Biochemist: The target is a Bacteroidota protein containing an intracellular proteinase inhibitor BsuPI domain: MLLFSSYTVTAQRGYTEFETEDNMMVMYRWQRATFFKKDSDAVLNLRVTNQNETAVNWTYIVGFYEKGILVYQSEKNQLCFKPGQTRRGGLAGLRFSLEGMKQEDTEKEGFAWDFVTFDVEEVDSCN

The starting nanobody, numbered sequentially like the target, is: DVQLVESGGGLVQAGGSLGLSCAASGTISSINVMGWYRQAPGKQREMVATSTSNGYATYADSAKGRFTISRDNAKNTVYLQMNSLKPEDTAVYYCNYRELLPGGRRIQYWGQGTQVTVSS

Here is the predicted structure of the unmutated complex.
Amino acid sequence: MLLFSSYTVTAQRGYTEFETEDNMMVMYRWQRATFFKKDSDAVLNLRVTNQNETAVNWTYIVGFYEKGILVYQSEKNQLCFKPGQTRRGGLAGLRFSLEGMKQEDTEKEGFAWDFVTFDVEEVDSCN
Amino acid sequence: DVQLVESGGGLVQAGGSLGLSCAASGTISSINVMGWYRQAPGKQREMVATSTSNGYATYADSAKGRFTISRDNAKNTVYLQMNSLKPEDTAVYYCNYRELLPGGRRIQYWGQGTQVTVSS
């Protein structure tokens, strides 16, 4: 039955497909900031793959919403991806949290996250 | 399903103004984001402005101060007022609708686009 979900293999470590737009495949998961402390803040972790045949600059802003009201907005970030490159983790700028927001808050009706900005620009190379 | 109908595009002289509208119909979530993206010939599509159903607006740097997004939720319609238009604003403008869903699935729809041409 796992053959019905090819992303199960590629979605290693509990990532869920969010979307693929402009050939940028975005996977996400929620984790606690401190694994063994249940009261630590929730962190959105992104795993992003450039499926374009070219290098791209990806410009993004992440937002968290409660009942349609923006309660968190990240800095504007830009990352360059080589063709086929996957990036993840805090050093890449792909971890996001709002102080005081816990894992259970991300599960409440009315909570959502989305990109406020998602722009892809083809470039010659990532230098 | 959601259907989007854009209108208001056309030809305008540099320095002029133009208003776009996009009406959404079908099964509309009460918590959504509608917005405008544009694509010029030979360029990739870029965000211009978005508005949440609660009226929070976000603008691209190129639009800030010149463009204003607004919504009429009773009509499920989003508007883009474009002032001080420049030739580089020439593009096909696309309406976008997204639902804000916790924990997963994002439902997204695009309009067919409306041409805006700014002559020098």
């Amino acid at each position: 039955m796992l053959l019905f979900s090819s992303y199960t293999v590629t979605a290693q470590r509990g990532y869920t497909e969010f979307e693929t737009e402009d050939n940028m495949m975005v996977m996400y998961r929620w984790q606690r900031a401190t694994f063994f402390k249940k009261d630590s803040d929730a962190v959105l972790n992104l795993r992003v793959t450039n499926q374009n045949e070219t290098a791209v600059n990806w410009t993004y802003i992440v937002g968290f919403y409660e009942k349609g009201i923006l309660v968190y907005q990240s800095e504007k970030n830009q990352l360059c991806f080589k063709p086929g490159q996957t990036r993840r983790g805090g050093l890449a700028g792909l971890r996001f949290s709002l102080e005081g927001m816990k894992q259970e808050d991300t599960e409440k009706e009315g909570f959502a996250w989305d990109f406020v900005t998602f722009d892809v620009e083809e470039v010659d190379s990532c230098n | 399903d959601v259907q989007l109908v854009e209108s208001g595009g056309g030809l305008v002289q540099a320095g002029g103004s133009l208003g776009l509208s996009c009406a959404a119909s079908g099964t509309i979530s009460s918590i959504n984001v509608m917005g405008w993206y544009r694509q010029a010939p030979g360029k990739q599509r870029e965000m211009v402005a978005t508005s949440t159903s609660n009226g929070y607006a976000t603008y691209a740097d190129s639009a800030k101060g010149r463009f204003t997004i607004s919504r009429d939720n009773a009509k499920n319609t989003v508007y883009l007022q474009m002032n001080s238009l420049k030739p580089e604003d020439t593009a096909v403008y696309y309406c976008n609708y997204r639902e804000l869903l916790p924990g997963g699935r994002r439902i997204q729809y695009w309009g067919q686009g409306t041409q805006v041409t700014v002559s020098s």

Structural biologist: All structures and effects on binding here are a prediction model's presumably reasonable guesses, not measurements.

Biochemist: What happens with Arg98 to Val, Leu101 to Tyr and Gly103 to Phe in the binder's CDR3?

Structural biologist: This mutant is predicted to bind much worse, with no reliable pose. Valine cannot reproduce Arg98's salt bridge to target Asp114 or its hydrogen bond to the target's Phe115 backbone, though any of the changes could contribute.

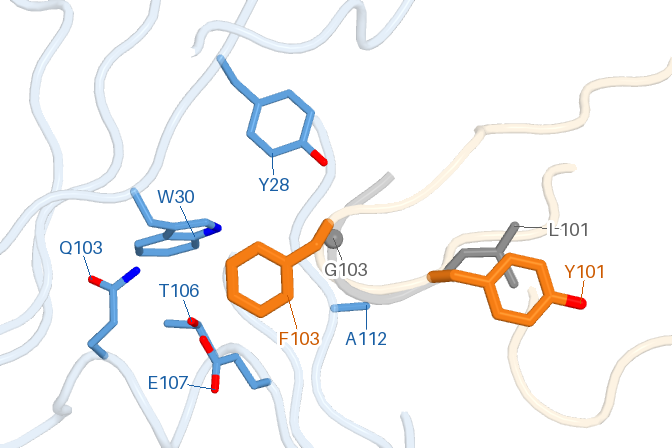
Gly103 to Phe and Leu101 to Tyr, overlaid on the earlier pose, with old side chains gray, new ones orange and target residues, including Tyr28 and Ala112, blue. Dashes in these pictures mark polar contacts in a single prediction; the discussion ignores those that don't recur across predictions.

Biochemist: And Ser30 to Tyr and Ile31 to Met in CDR1, with Leu101 to Phe?

Structural biologist: That is predicted to bind better and becomes the baseline. Met31 rests against target Gly110, whereas isoleucine only grazed the surface, and binder Arg105 gains a salt bridge to target Glu17. Both new rings touch only lightly, so methionine's flexible reach may help.

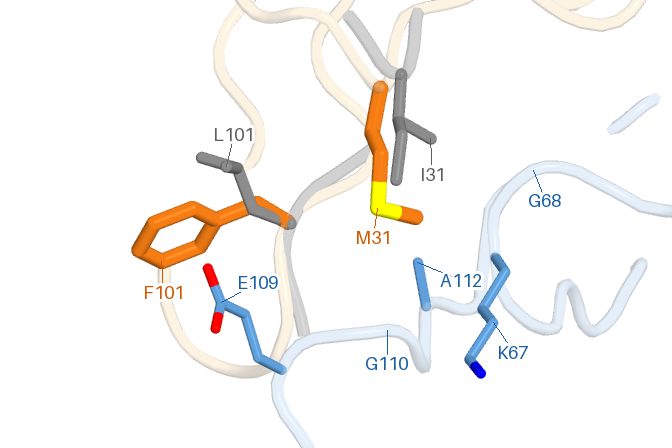
Ile31 to Met and Leu101 to Phe near target Gly110 and Ala112.

Biochemist: What about Leu100 to Ile and Gln108 to His in CDR3?

Structural biologist: The calculation strongly disfavors them. Leu100 sat against target Tyr65 and Ala112, and Gln108 hydrogen-bonded to target Glu21. Without a trustworthy pose, their replacements' contacts are unknown.

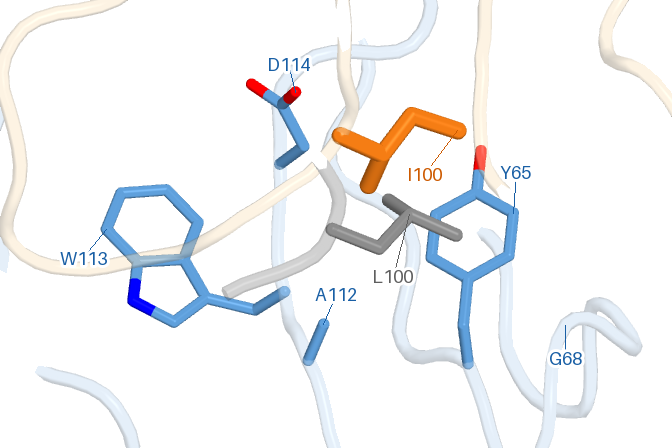
Leu100 to Ile near target Tyr65 and Ala112.

Biochemist: Leu100 to Phe, with Gly104 to Leu?

Structural biologist: Predicted binding is far weaker, again without a dependable pose. A ring may crowd leucine's spot beside target Tyr65, or losing glycine may strain the backbone that bonds to target Tyr28.

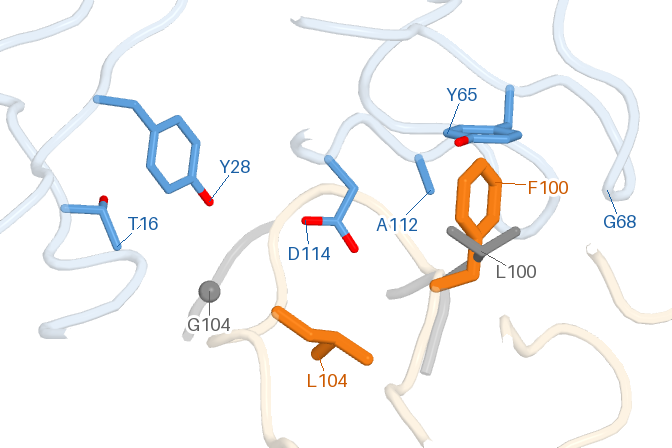
Leu100 to Phe and Gly104 to Leu, overlaid on the earlier pose near target Tyr65 and Tyr28.

Biochemist: How do Ser53 to Ile and Asn54 to Asp fare in CDR2?

Structural biologist: They are predicted to stabilize the complex greatly, giving a new baseline. Ile53 lies against target Gly68, where serine had no steady contact. Position 54 trades a hydrogen bond to the target's Lys67 backbone for packing against target Ile69. Covering this loop may outweigh the polar contacts lost.

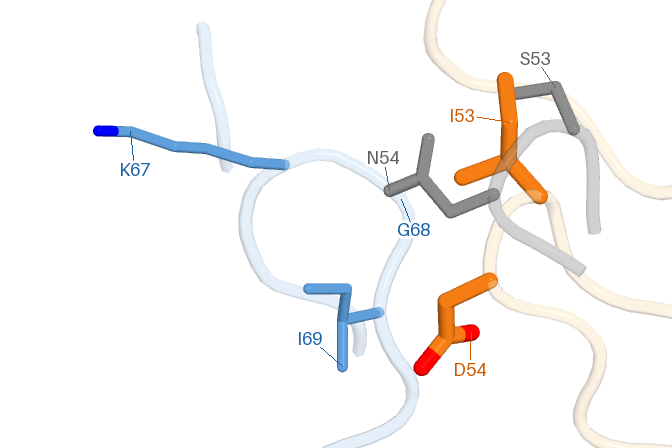
Asn54 to Asp and Ser53 to Ile near target Lys67, Gly68 and Ile69.

Biochemist: Arg98 to Tyr and Pro102 to Asn?

Structural biologist: This mutant is predicted to bind worse. Tyr98 still meets target Asp114 but cannot pair with its charge. Asn102 adds a hydrogen bond to the target's Thr106 backbone, apparently too little compensation.

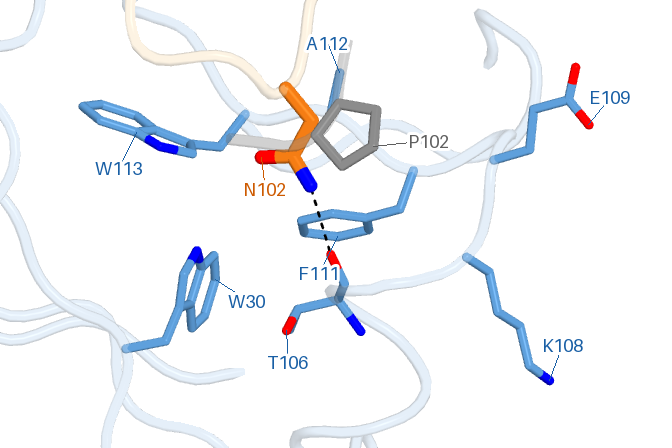
Pro102 to Asn near target Thr106, Phe111 and Ala112.

Biochemist: What of Thr52 to Trp, Asp54 to Asn and Pro102 to Val?

Structural biologist: They are predicted to destabilize the complex severely. Trp52 engages target Tyr65 and Val116, but binder Val33, Ile53 and Thr58 lose packing. The large ring may displace neighbors that the small threonine left undisturbed.

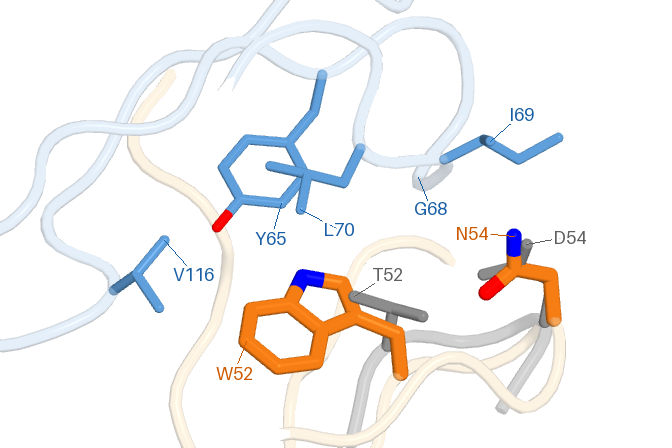
Thr52 to Trp and Asp54 to Asn near target Tyr65, Ile69 and Val116.

Biochemist: Tyr56 to Phe in CDR2, with Arg98 to Lys?

Structural biologist: The pair is predicted to weaken binding. Phe56 stays against target Leu70, but Lys98 only brushes target Asp114 and Phe115. Arginine's branched tip probably holds both partners more readily than a single amine can.

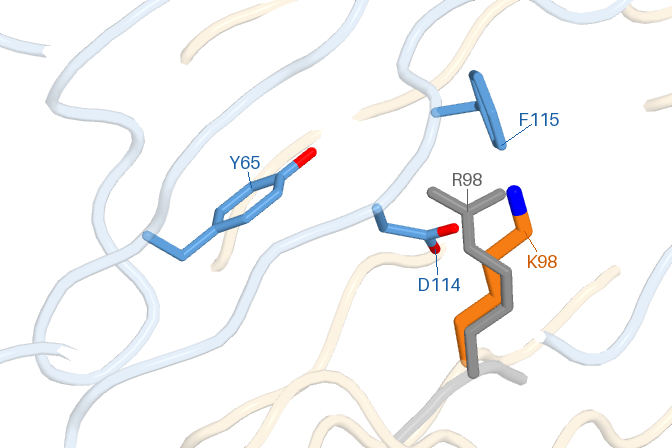
Arg98 to Lys near target Asp114 and Phe115.

Biochemist: Thr52 to Asn, Leu100 to Ile and Gly104 to Leu?

Structural biologist: The calculation heavily disfavors this mutant. Asn52 bonds to the target's Lys67 backbone, Ile100 packs more widely and Leu104 reaches target Thr16. However, the pose shifts and binder Met31, Val33 and Ile53 lose contacts, which may cost more.

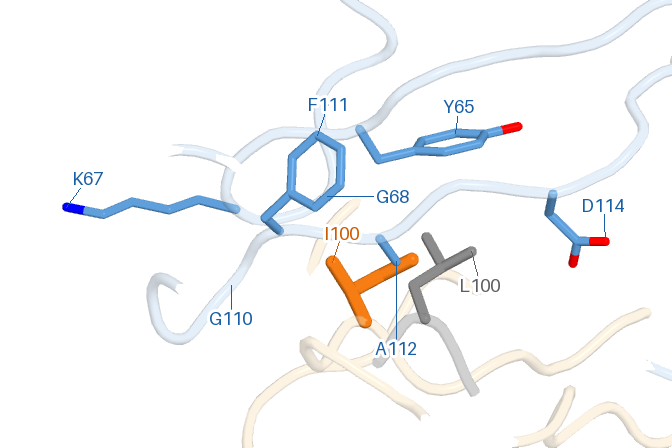
Leu100 to Ile near target Tyr65, Gly68, Gly110 and Ala112.

Biochemist: Suppose Tyr56 to Phe comes with Arg105 to Gly?

Structural biologist: Binding is predicted to be worse. Phe56 again preserves its packing, while Gly105 gives up the salt bridge to target Glu17 and may loosen CDR3.

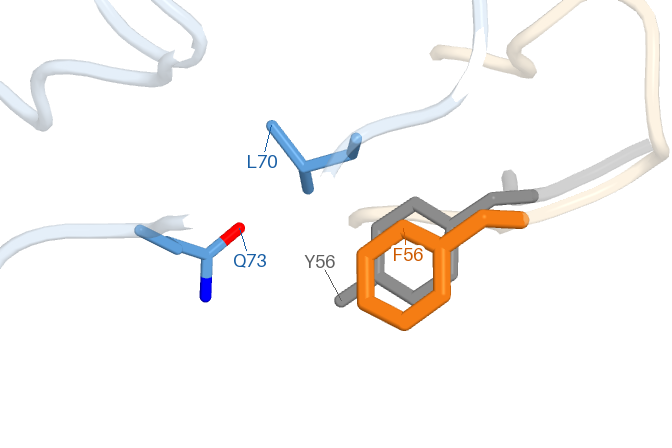
Tyr56 to Phe near target Leu70 and Gln73.

Biochemist: Pro102 to Thr and Gln108 to Arg?

Structural biologist: These changes are predicted to strengthen binding and join the baseline. Arg108 forms salt bridges with target Glu19 and Glu21, which glutamine only skimmed. Position 102 moves from target Phe111 to Ala112, and binder Phe101 settles against target Phe18 and Tyr28. Both charge pairing and loop rearrangement could contribute.

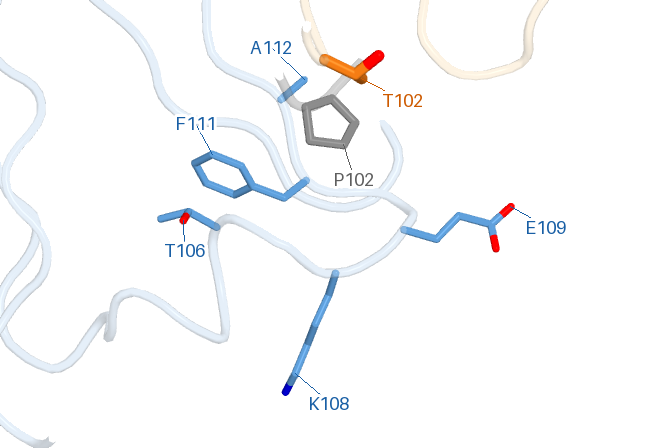
Pro102 to Thr near target Phe111 and Ala112.

Biochemist: How about Tyr56 to Lys and Arg98 to Ser?

Structural biologist: That mutant is predicted to bind far worse. Lys56 lacks the hydrogen bond that tyrosine now makes to target Gln73, and short, neutral Ser98 scarcely reaches target Asp114. Binder Phe101 also loses aromatic packing.

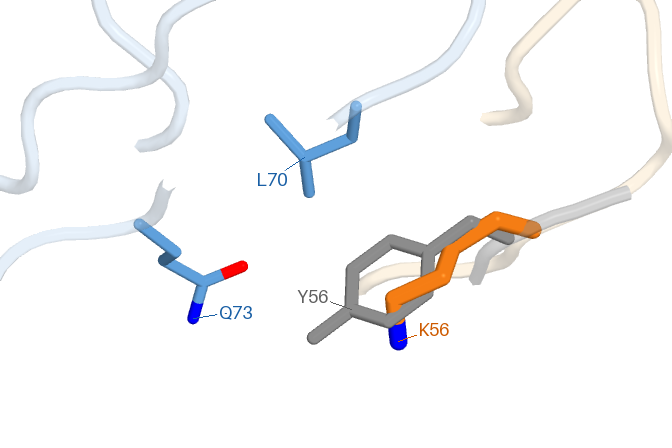
Tyr56 to Lys near target Leu70 and Gln73.

Biochemist: Met31 to Val, Arg98 to Glu and Arg106 to Lys?

Structural biologist: They are strongly disfavored by the calculation, and no credible pose emerges. Both arginines paired with target Asp114, which Glu98 would probably repel. Valine also shortens the side chain that reached target Gly110.

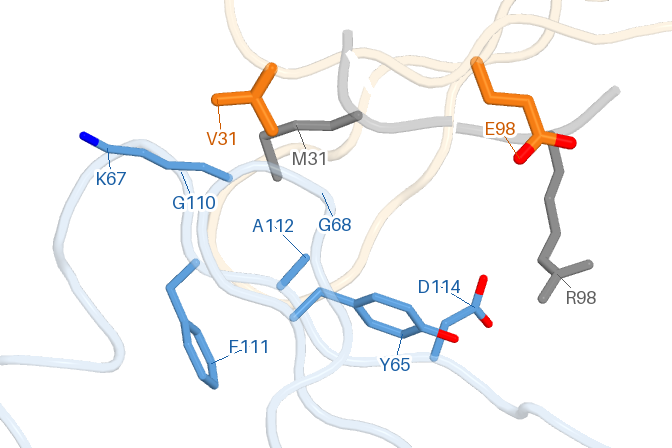
Met31 to Val and Arg98 to Glu near target Gly110 and Asp114.

Biochemist: And Thr52 to Val, Asp54 to Leu and Arg108 to Glu?

Structural biologist: The complex is predicted to be much less stable. Glu108 replaces the salt bridges with a like charge beside target Glu19, a likely penalty. Val52 meets target Tyr65, but Leu54 makes only glancing contact with target Ile69.

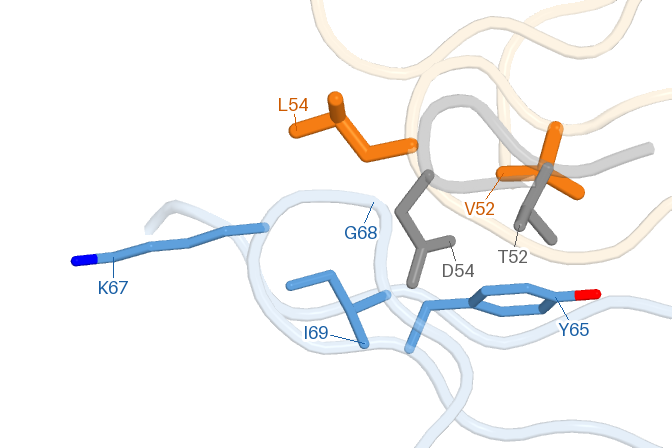
Asp54 to Leu and Thr52 to Val near target Tyr65 and Ile69.

Biochemist: Tyr30 to Arg, Asp54 to Asn and Glu99 to Asp?

Structural biologist: Predicted binding weakens sharply. Arg30 gains a salt bridge to target Glu109, and Asp99 makes no steady contact. Asn54 leaves target Ile69 for the Lys67 backbone, while binder Met31, Ile53 and Leu100 all lose packing against target Gly68, a plausible cause.

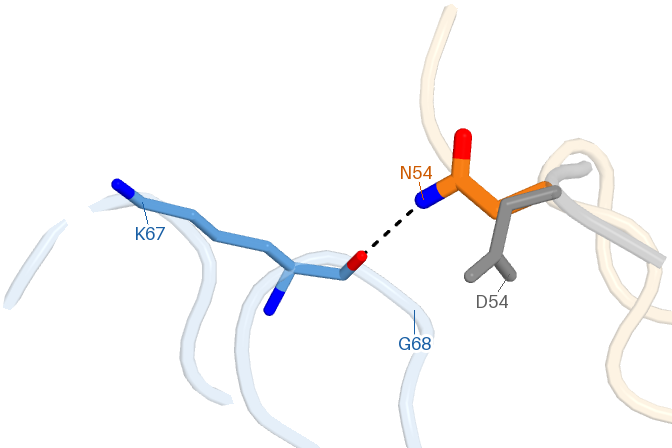
Asp54 to Asn near target Lys67 and Gly68, with the old binder overlaid on the new pose.

Biochemist: What do Arg98 to Lys, Phe101 to Leu and Arg108 to Gln do?

Structural biologist: They are predicted to destabilize the complex greatly. Lys98 keeps the salt bridge to target Asp114, but Gln108 cannot pair with the target's glutamates. Leu101 loses the ring's contacts with target Phe18, Tyr28 and Trp113, suggesting that patch prefers an aromatic partner.

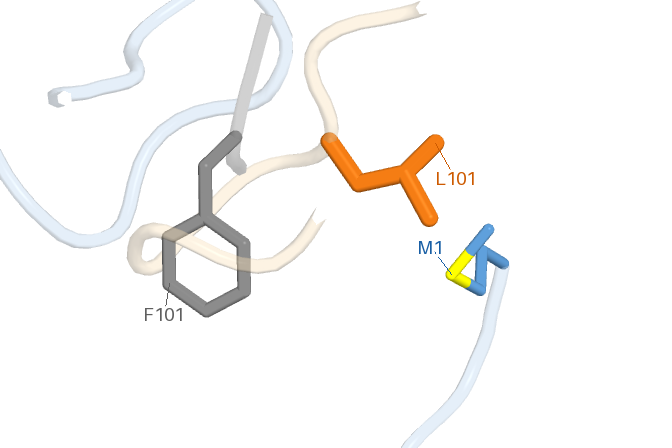
Phe101 to Leu with target Met1, the old binder overlaid on the new pose.

Biochemist: Ile53 to Thr and Arg106 to His?

Structural biologist: This mutant is predicted to bind much worse and cannot be placed reliably. Shorter, mostly neutral histidine is unlikely to bridge target Glu19 and Asp114 as arginine did, and threonine offers target Gly68 less nonpolar surface.

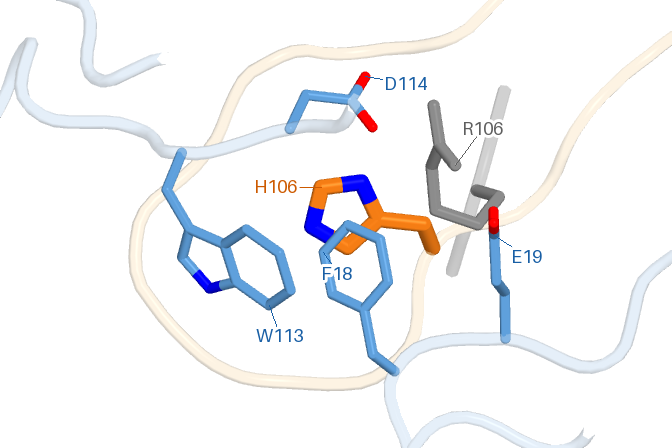
Arg106 to His near target Phe18, Glu19 and Asp114.

Biochemist: Tyr56 to His and Arg108 to His?

Structural biologist: The calculation disfavors them. His56 keeps contact with target Leu70 but loses the bond to target Gln73, and His108 no longer forms salt bridges with target Glu19 and Glu21. Either loss could matter.

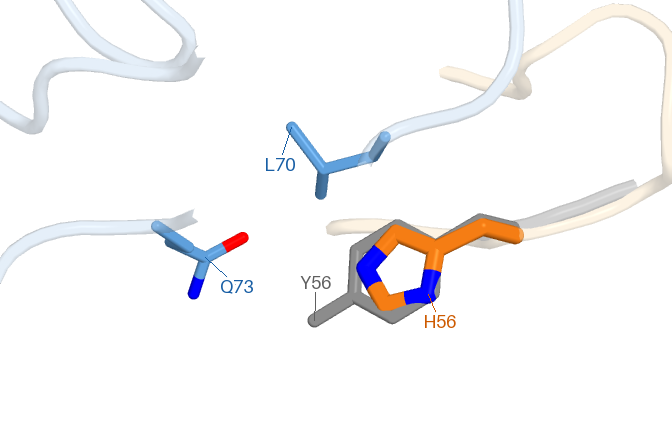
Tyr56 to His near target Leu70 and Gln73.

Biochemist: Which design comes out best overall?

Structural biologist: The baseline carrying Tyr30, Met31, Ile53, Asp54, Phe101, Thr102 and Arg108, which is predicted to bind far better than the start: DVQLVESGGGLVQAGGSLGLSCAASGTISYMNVMGWYRQAPGKQREMVATSTIDGYATYADSAKGRFTISRDNAKNTVYLQMNSLKPEDTAVYYCNYRELFTGGRRIRYWGQGTQVTVSS

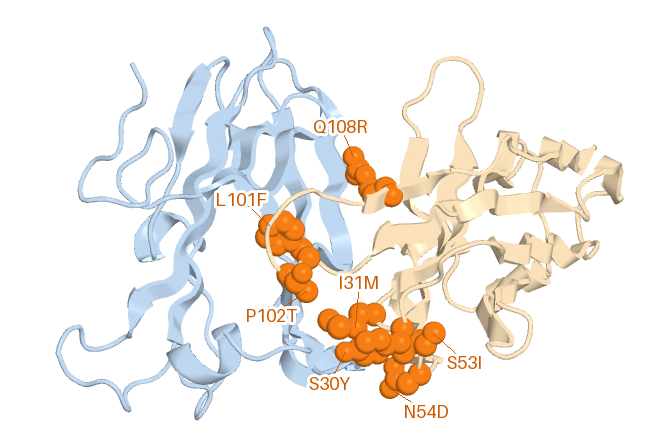
The final complex, with the target pale blue, the binder pale orange and changed side chains as orange spheres.

Biochemist: What does this target want from a binder?

Structural biologist: The predictions favor arginines at binder positions 98, 106 and 108, facing target Asp114, Glu19 and Glu21. They also favor aromatic rings, with Phe101 against target Phe18, Tyr28 and Trp113, and Tyr56 against target Leu70 and Gln73. Nonpolar Met31, Ile53 and Leu100 cover target Gly68, while binder Asp54 rests against target Ile69.

Mutants that remove or reverse those positive charges, add bulk at binder positions 52 or 104, or replace binder Leu100 are all disfavored. Because the changes always come in groups, each single-position preference remains an inference.